The binder covers a patch on a helix-turn-helix domain-containing protein from the Burkholderia cepacia complex. The patch combines short stretches of helix with loops, offering small hydrophobic side chains, a few charges and exposed backbone.

Target sequence: MAKPKKGRRASSSRDPGGFVAIPWTVLDSDAYQSLSHPARSLLLEIARQYHGDDNGRMIATLAHLKPRGWTSNDTIQRAKQELIDAGLIFETVKGCRPHKASWYATTWWALDKLDGYDAGASAGFVRGAYLHARVEKSRPLLRQTVQGSAELHRDAV

Starting binder sequence: RVEVEEVEEDEETPSFVVSIRVDTSVGAREFRKRAERELRKVAEERMGKDGLLSVNFFLNRGRTVWLLVKIRSKSFIPLIVRALERAAR

Co-folded model of the target and the binder:
């Protein structure tokens, strides 16, 4: 796959610093839309850690998140489980308190090759896992494709 | 009760990614516990060292659980289905 072209040169029309790149296909997915607000916030905190070559080493510990306004480990763990169950993050290292954090990858980037993963993590990673999540619909959907056949995946569309 | 919805080949790691829907009478949390045990057992007994690569459980709502299972061979699909059927009872 060809690399994306470098973006436009930074200009004074933007605030300094980097960006969190989250594809529209993530934001529009049933997986993302099923998330609680804390889980959406946690996803942003995890995605913020990506530097281009380290997908697989993100963390979500209370120690890391407390200075960023999180106060409850229970809230963090529930939000984290939502993200795992949505297929949006993948655990690459199972941590152990108090000295070892779990590591995560987001699933909309390829998994980077990093030292320290649990055995089998690289082989088990599924890029795009969140696309397979199915959420029970809260409103009638099928006939909303309505317009003809613009539907979905490949559609069969 | 156990339906395979989709099978995709993963070209990066020779393997197959299988989407599965399970309707279970025991509830999603109990099913998940049982399924983890049954899948580990069948993988160890019948699928070889690296036959089951990962299992992802989606959204535990009520009595329907979605799974994404990554396996080395499509011939393992019936083993996976039977293990999940045992877990769902």
């Amino acid at each position: 796959m060809a690399k994306p072209k470098k973006g436009r040169r930074a200009s004074s029309s933007r605030d300094p610093g980097g960006f969190v790149a989250i594809p529209w296909t993530v934001l529009d997915s049933d997986a993302y839309q099923s998330l609680s607000h804390p889980a959406r916030s946690l996803l942003l905190e995890i995605a913020r850690q990506y530097h281009g070559d380290d997908n697989g080493r993100m963390i979500a510990t209370l120690a890391h998140l407390k200075p960023r306004g999180w106060t409850s480990n229970d809230t963090i763990q529930r939000a984290k489980q939502e993200l795992i169950d949505a297929g949006l993050i993948f655990e690459t290292v199972k941590g152990c308190r108090p000295h070892k954090a779990s590591w995560y990858a987001t699933t909309w980037w390829a998994l980077d090759k990093l030292d320290g993963y649990d055995a089998g993590a690289s082989a088990g990673f599924v890029r795009g896992a969140y696309l397979h999540a199915r959420v029970e619909k809260s409103r009638p959907l099928l006939r909303q494709t309505v317009q003809g056949s613009a539907e979905l995946h490949r559609d069969a569309v | 009760r156990v339906e395979v919805e989709e099978v995709e080949e993963d070209e990066e790691t020779p393997s197959f990614v299988v989407s599965i829907r399970v309707d279970t009478s025991v509830g999603a949390r109990e099913f998940r516990k049982r399924a983890e045990r049954e899948l580990r057992k069948v993988a160890e007994e019948r699928m070889g060292k690296d036959g089951l690569l990962s299992v992802n459980f989606f959204l535990n709502r009520g009595r329907t659980v979605w799974l994404l299972v990554k396996i080395r061979s499509k011939s393992f699909i019936p083993l996976i289905v039977r293990a999940l059927e045992r877990a769902a009872r």

The binder lays its strands and a loop against the target around D85 and A86 and along the stretch from A123 to R134. All structures and binding effects described here are computed, and none has been measured. Mutations always refer to the binder, and each trial is compared with the working design, the best so far.

## Trial 1: position 58

F58->Y is expected to hurt greatly. The loop phenylalanine rests on the target's A86, H132 and A133, whereas the tyrosine variant cannot be placed reliably. This largely nonpolar spot may have no room or partner for an added hydroxyl.

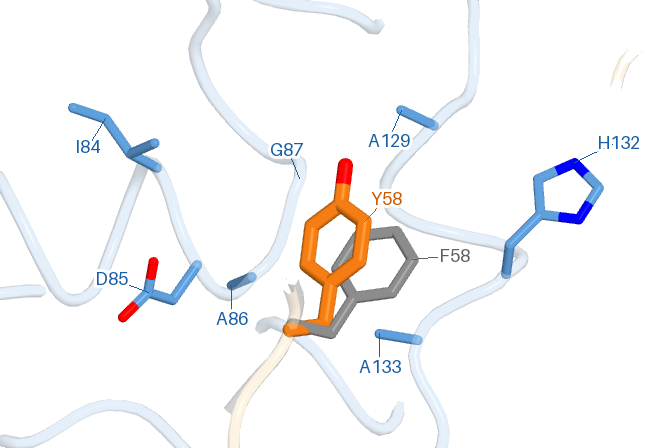
F58->Y is overlaid on the earlier pose near A86, H132 and A133, with the old side chain gray, the new one orange and target residues blue. Only one of the repeated predictions is pictured each time, with dashes for its possible hydrogen bonds; the discussion ignores those that don't recur across predictions.

## Trial 2: position 56

N56->Q ranks better and becomes the working design. The asparagine, on strand 3, has no lasting contact, but glutamine hydrogen-bonds to the backbone of the target's I84, probably because it reaches one carbon farther. The binder shifts, and its S19 gives up a hydrogen bond to the target's H132.

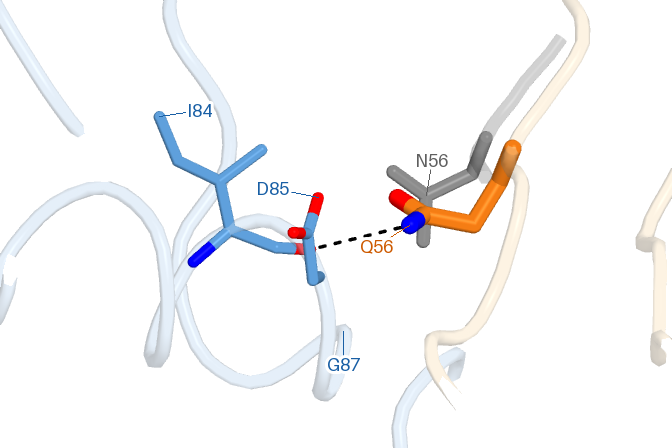
N56->Q is shown with the target's I84, D85 and G87.

## Trial 3: position 58

With F58->S, predicted binding is much weaker. Serine only grazes the target's D85 and A133 to V135, the binder moves, and its Q56 loses the bond to the target's I84. Taken with the tyrosine result, this suggests that the site needs both bulk and a nonpolar tip.

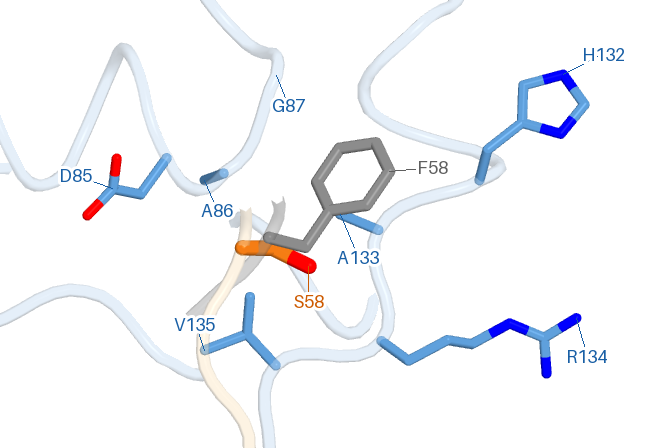
F58->S is shown with the target's D85, A86 and H132 to V135.

## Trial 4: position 70

K70->S makes the design far less likely to bind, by the model. The lysine, on strand 4, lies against the target's A123 and G124 and hydrogen-bonds to the backbone of A123 and F125. With serine, which is probably too short to do this, no dependable pose emerges.

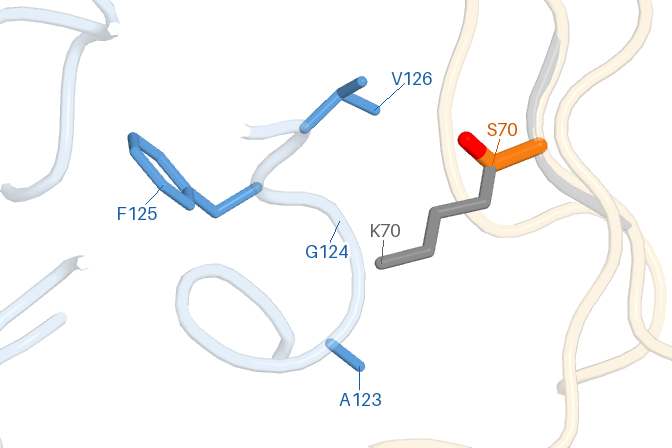
K70->S is overlaid on the earlier pose beside the target's A123 to V126.

## Trial 5: positions 8, 54 and 59

E8->R, S54->N and L59->A together rank better and are carried forward. E8 only brushes the target's H132, while arginine, a long hydrogen-bond donor, reaches the backbone of the target's R127. N54 keeps serine's packing and backbone bond at the target's G124. A59 replaces leucine's packing on the target's D85 with a bond between the two backbones.

As the pose adjusts, the binder's S19 recovers its bond to the target's H132, and its T13 leaves the target's A123. No one mutation can be credited with the gain.

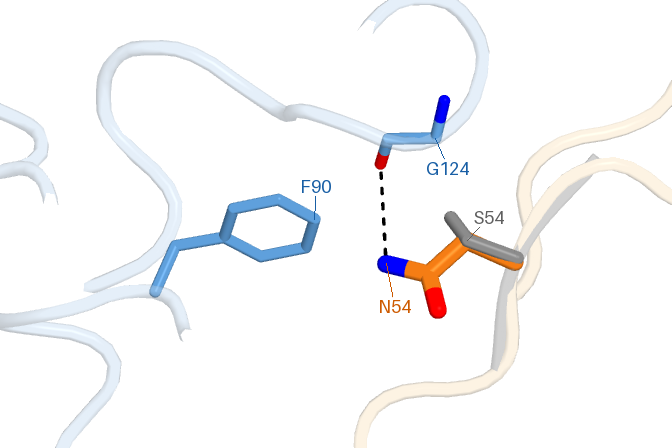
S54->N is shown near the target's F90 and G124, with the old binder overlaid on the new pose.

## Trial 6: positions 6, 21 and 54

The combination of E6->P, R21->K and N54->Q is expected to hurt badly. Position 6 loses a glancing contact with the target's H132, and position 21 has no stable partner before or after. Q54 still lies on the target's G124 but no longer bonds to it. The binder also shifts, breaking the bonds from its R8 and R61 to the backbone of the target's R127 and E136. Glutamine may be too long here, though proline could also distort strand 1.

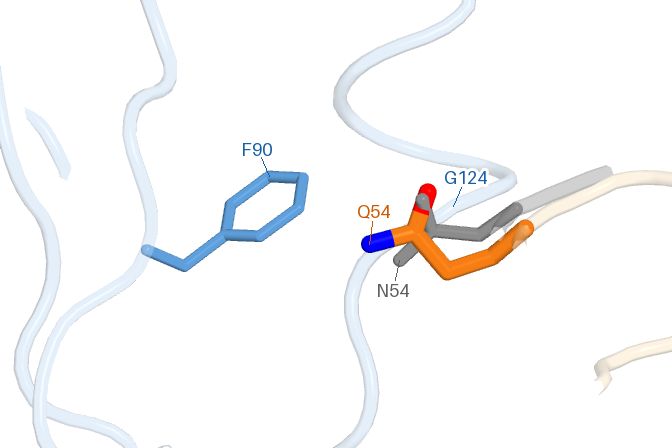
N54->Q is shown with the target's F90 and G124.

## Trial 7: positions 59, 63 and 70

A59->V, R63->K and K70->R rank far worse, and the model cannot settle on a pose. R63 has no regular contact to lose, but A59 and K70 both bond to target backbone. Branched valine could strain the loop, or arginine's broad tip could fit poorly where lysine meets the target's A123 and F125.

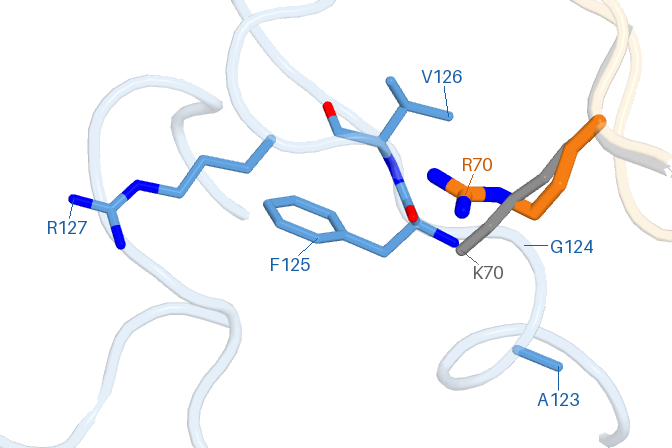
K70->R is overlaid on the earlier pose beside the target's A123 to R127.

## Trial 8: positions 61, 64 and 66

Predicted binding is stronger with R61->H, T64->V and W66->R, and all three enter the working design. H61 rests on the target's V135, giving up arginine's packing and backbone bond at E136. V64 lies against the target's E136, where threonine has no lasting contact. R66 retains tryptophan's packing on the target's R134, and adds a bond to that residue's backbone and a salt bridge to E136.

In the shifted pose, the binder's R21 also pairs with the target's E136, and its S19 presses against the target's H132. Positive charge around the glutamate plausibly contributes, although the mutations are not tested separately.

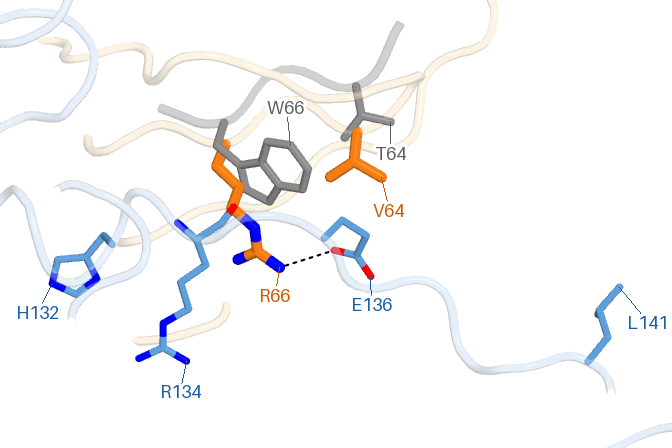
W66->R and T64->V are shown with the target's H132, R134 and E136.

## Trial 9: position 74

K74->R ranks about the same and is not kept. Neither side chain engages the target from this position on helix 2, and the charge is unchanged.

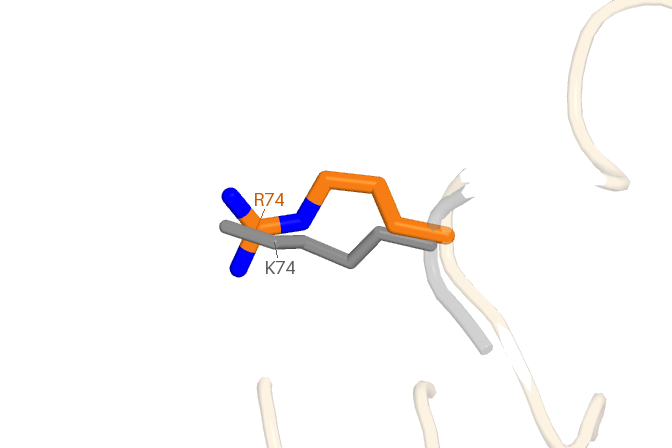
K74->R is shown with no target residue near enough to draw.

## Trial 10: positions 6, 58 and 70

With E6->R, F58->L and K70->Q, the model finds binding far less likely and gives no trustworthy pose. E6 is marginal, but F58 now spans the target's A86, G87, A129, H132 and A133. Leucine lacks its flat ring, and glutamine lacks the reach and charge of K70. Either loss could explain the result.

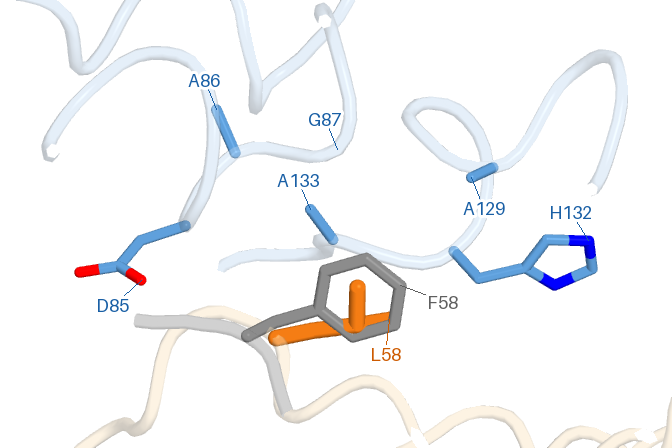
F58->L is overlaid on the earlier pose among the target's A86, G87, A129, H132 and A133.

## Trial 11: positions 21, 58 and 68

R21->H, F58->Q and L68->Y are expected to hurt severely, leaving the binder's placement uncertain. Shorter, mostly neutral histidine is unlikely to preserve the salt bridge to the target's E136. Glutamine puts a polar group at the phenylalanine site, and tyrosine may crowd the target's V126, A129 and H132, where L68 sits. Their separate effects are unknown.

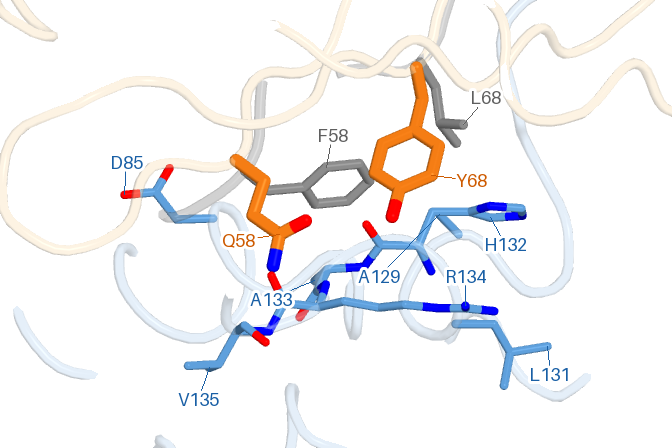
F58->Q and L68->Y are overlaid on the earlier pose near the target's A129, H132 and A133.

## Trial 12: positions 6, 53 and 70

Predicted binding is far weaker for E6->S, L53->Y and K70->R, with no reliable pose. Beyond the light touch made by E6, both L53 and K70 lie against the target's A123, so larger replacements may crowd it. Arginine at position 70 recurs in a large loss, but again with other mutations.

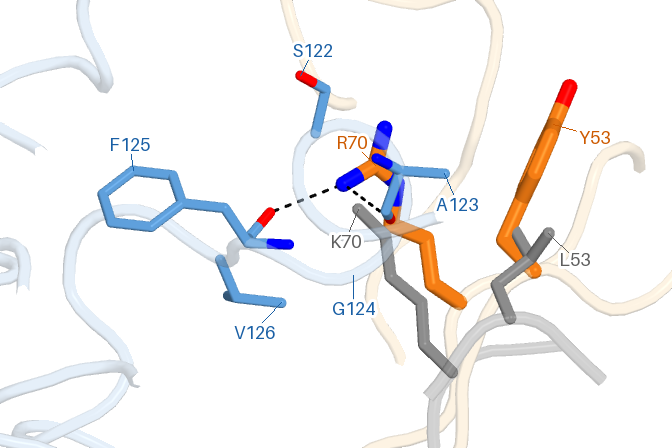
K70->R and L53->Y are shown with the target's S122 to V126.

## Trial 13: position 49

K49->P is expected to make little difference and is set aside. This loop position has no persistent target contact with either residue. The binder's K70 gains packing on the target's V126, without evident benefit.

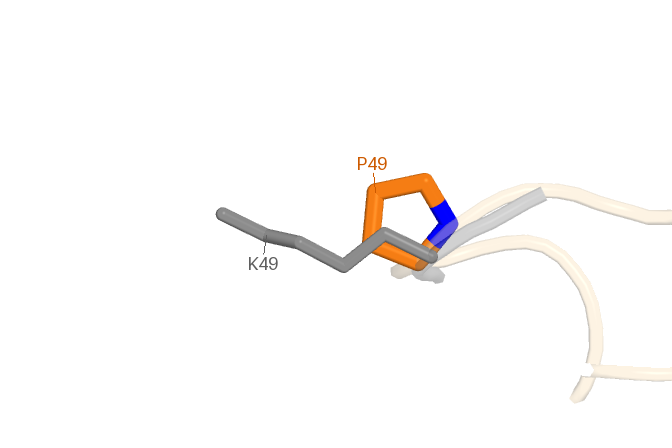
K49->P is shown with no target residue within drawing range.

## Trial 14: positions 6, 57 and 58

The variant carrying E6->H, F57->H and F58->S ranks much worse, and its pose is unresolved. E6 and F57 only skim the target's H132 and D85, respectively. Losing the F58 ring is probably enough to explain this, since F58->S alone causes a large drop in trial 3.

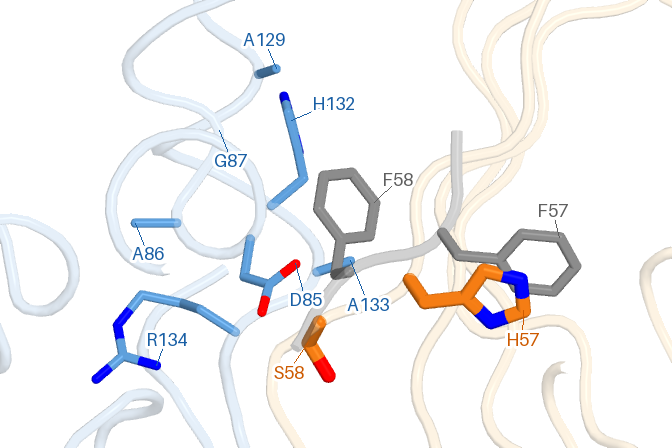
F58->S and F57->H are shown with the target's D85, A86, H132 and A133.

## Trial 15: position 59

A59->K leaves predicted binding essentially unchanged, so alanine stays. The bond to the target's D85 persists, as suits a contact made between backbones, and lysine forms no salt bridge with the aspartate.

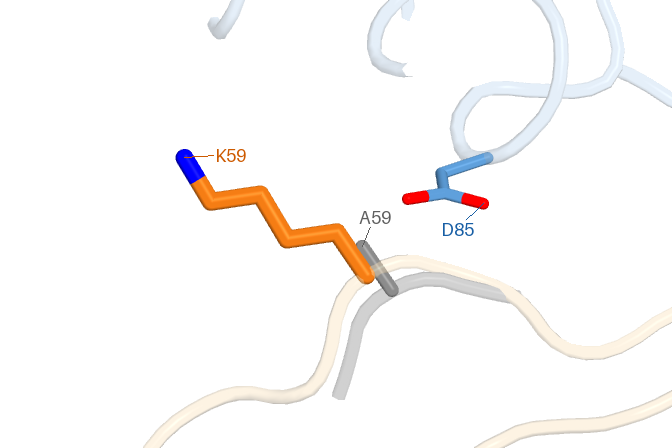
A59->K is shown beside the target's D85.

## Trial 16: positions 56, 59 and 61

Together, Q56->H, A59->Y and H61->V rank worse. H56 keeps the bond to the target's I84 backbone and adds packing and a backbone bond at D85. Y59 lies on the target's D85 and A86 but loses the bond between backbones, while V61 drops histidine's contact with the target's V135. The pose shifts, and the new contacts apparently fail to offset these losses.

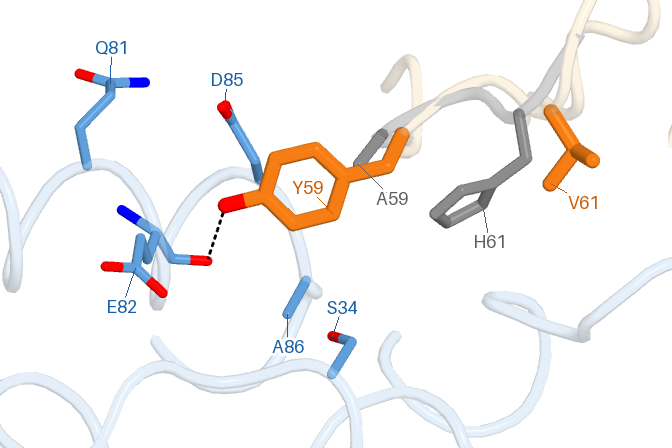
A59->Y and H61->V are shown near the target's E82, D85 and A86, with the old binder overlaid on the new pose.

## The resulting interface

The best design is that of trial 8, carrying E8->R, S54->N, N56->Q, L59->A, R61->H, T64->V and W66->R. It ranks far better than the start, and its interface is predicted with confidence.

Final binder sequence: RVEVEEVREDEETPSFVVSIRVDTSVGAREFRKRAERELRKVAEERMGKDGLLNVQFFANHGRVVRLLVKIRSKSFIPLIVRALERAAR

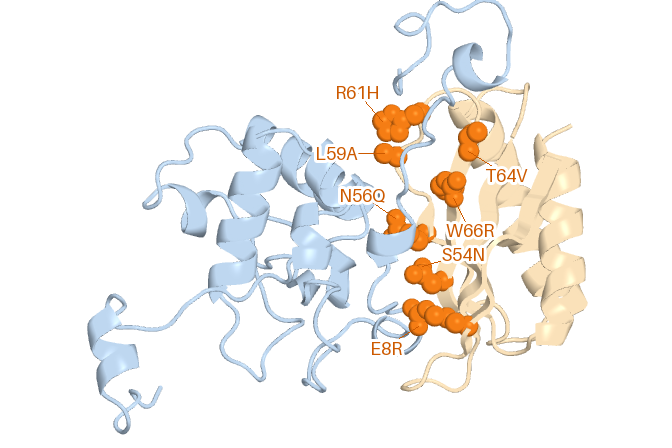
The final complex is shown with the target pale blue, the binder pale orange and the mutated side chains as orange spheres.

The predictions favor a nonpolar center, with the binder's F58 against the target's A86, A129, H132 and A133, flanked by the binder's V17 and L68 on the target's V126. Around it, they favor donors that reach target backbone: the binder's K70 to A123 and F125, and its Q56 to I84. Single mutations support the choices at positions 56, 58 and 70.

Evidence from combined mutations also favors the binder's R8 and N54 for backbone bonds, a position 59 that keeps its backbone bond, H61 and V64 for packing, and R21 and R66 beside the target's E136. The clearest things to avoid are a small or hydroxyl-bearing replacement for the binder's F58 and a short one for its K70. Larger side chains at binder positions 53, 54, 68 and 70 are suspect, although none is tested alone.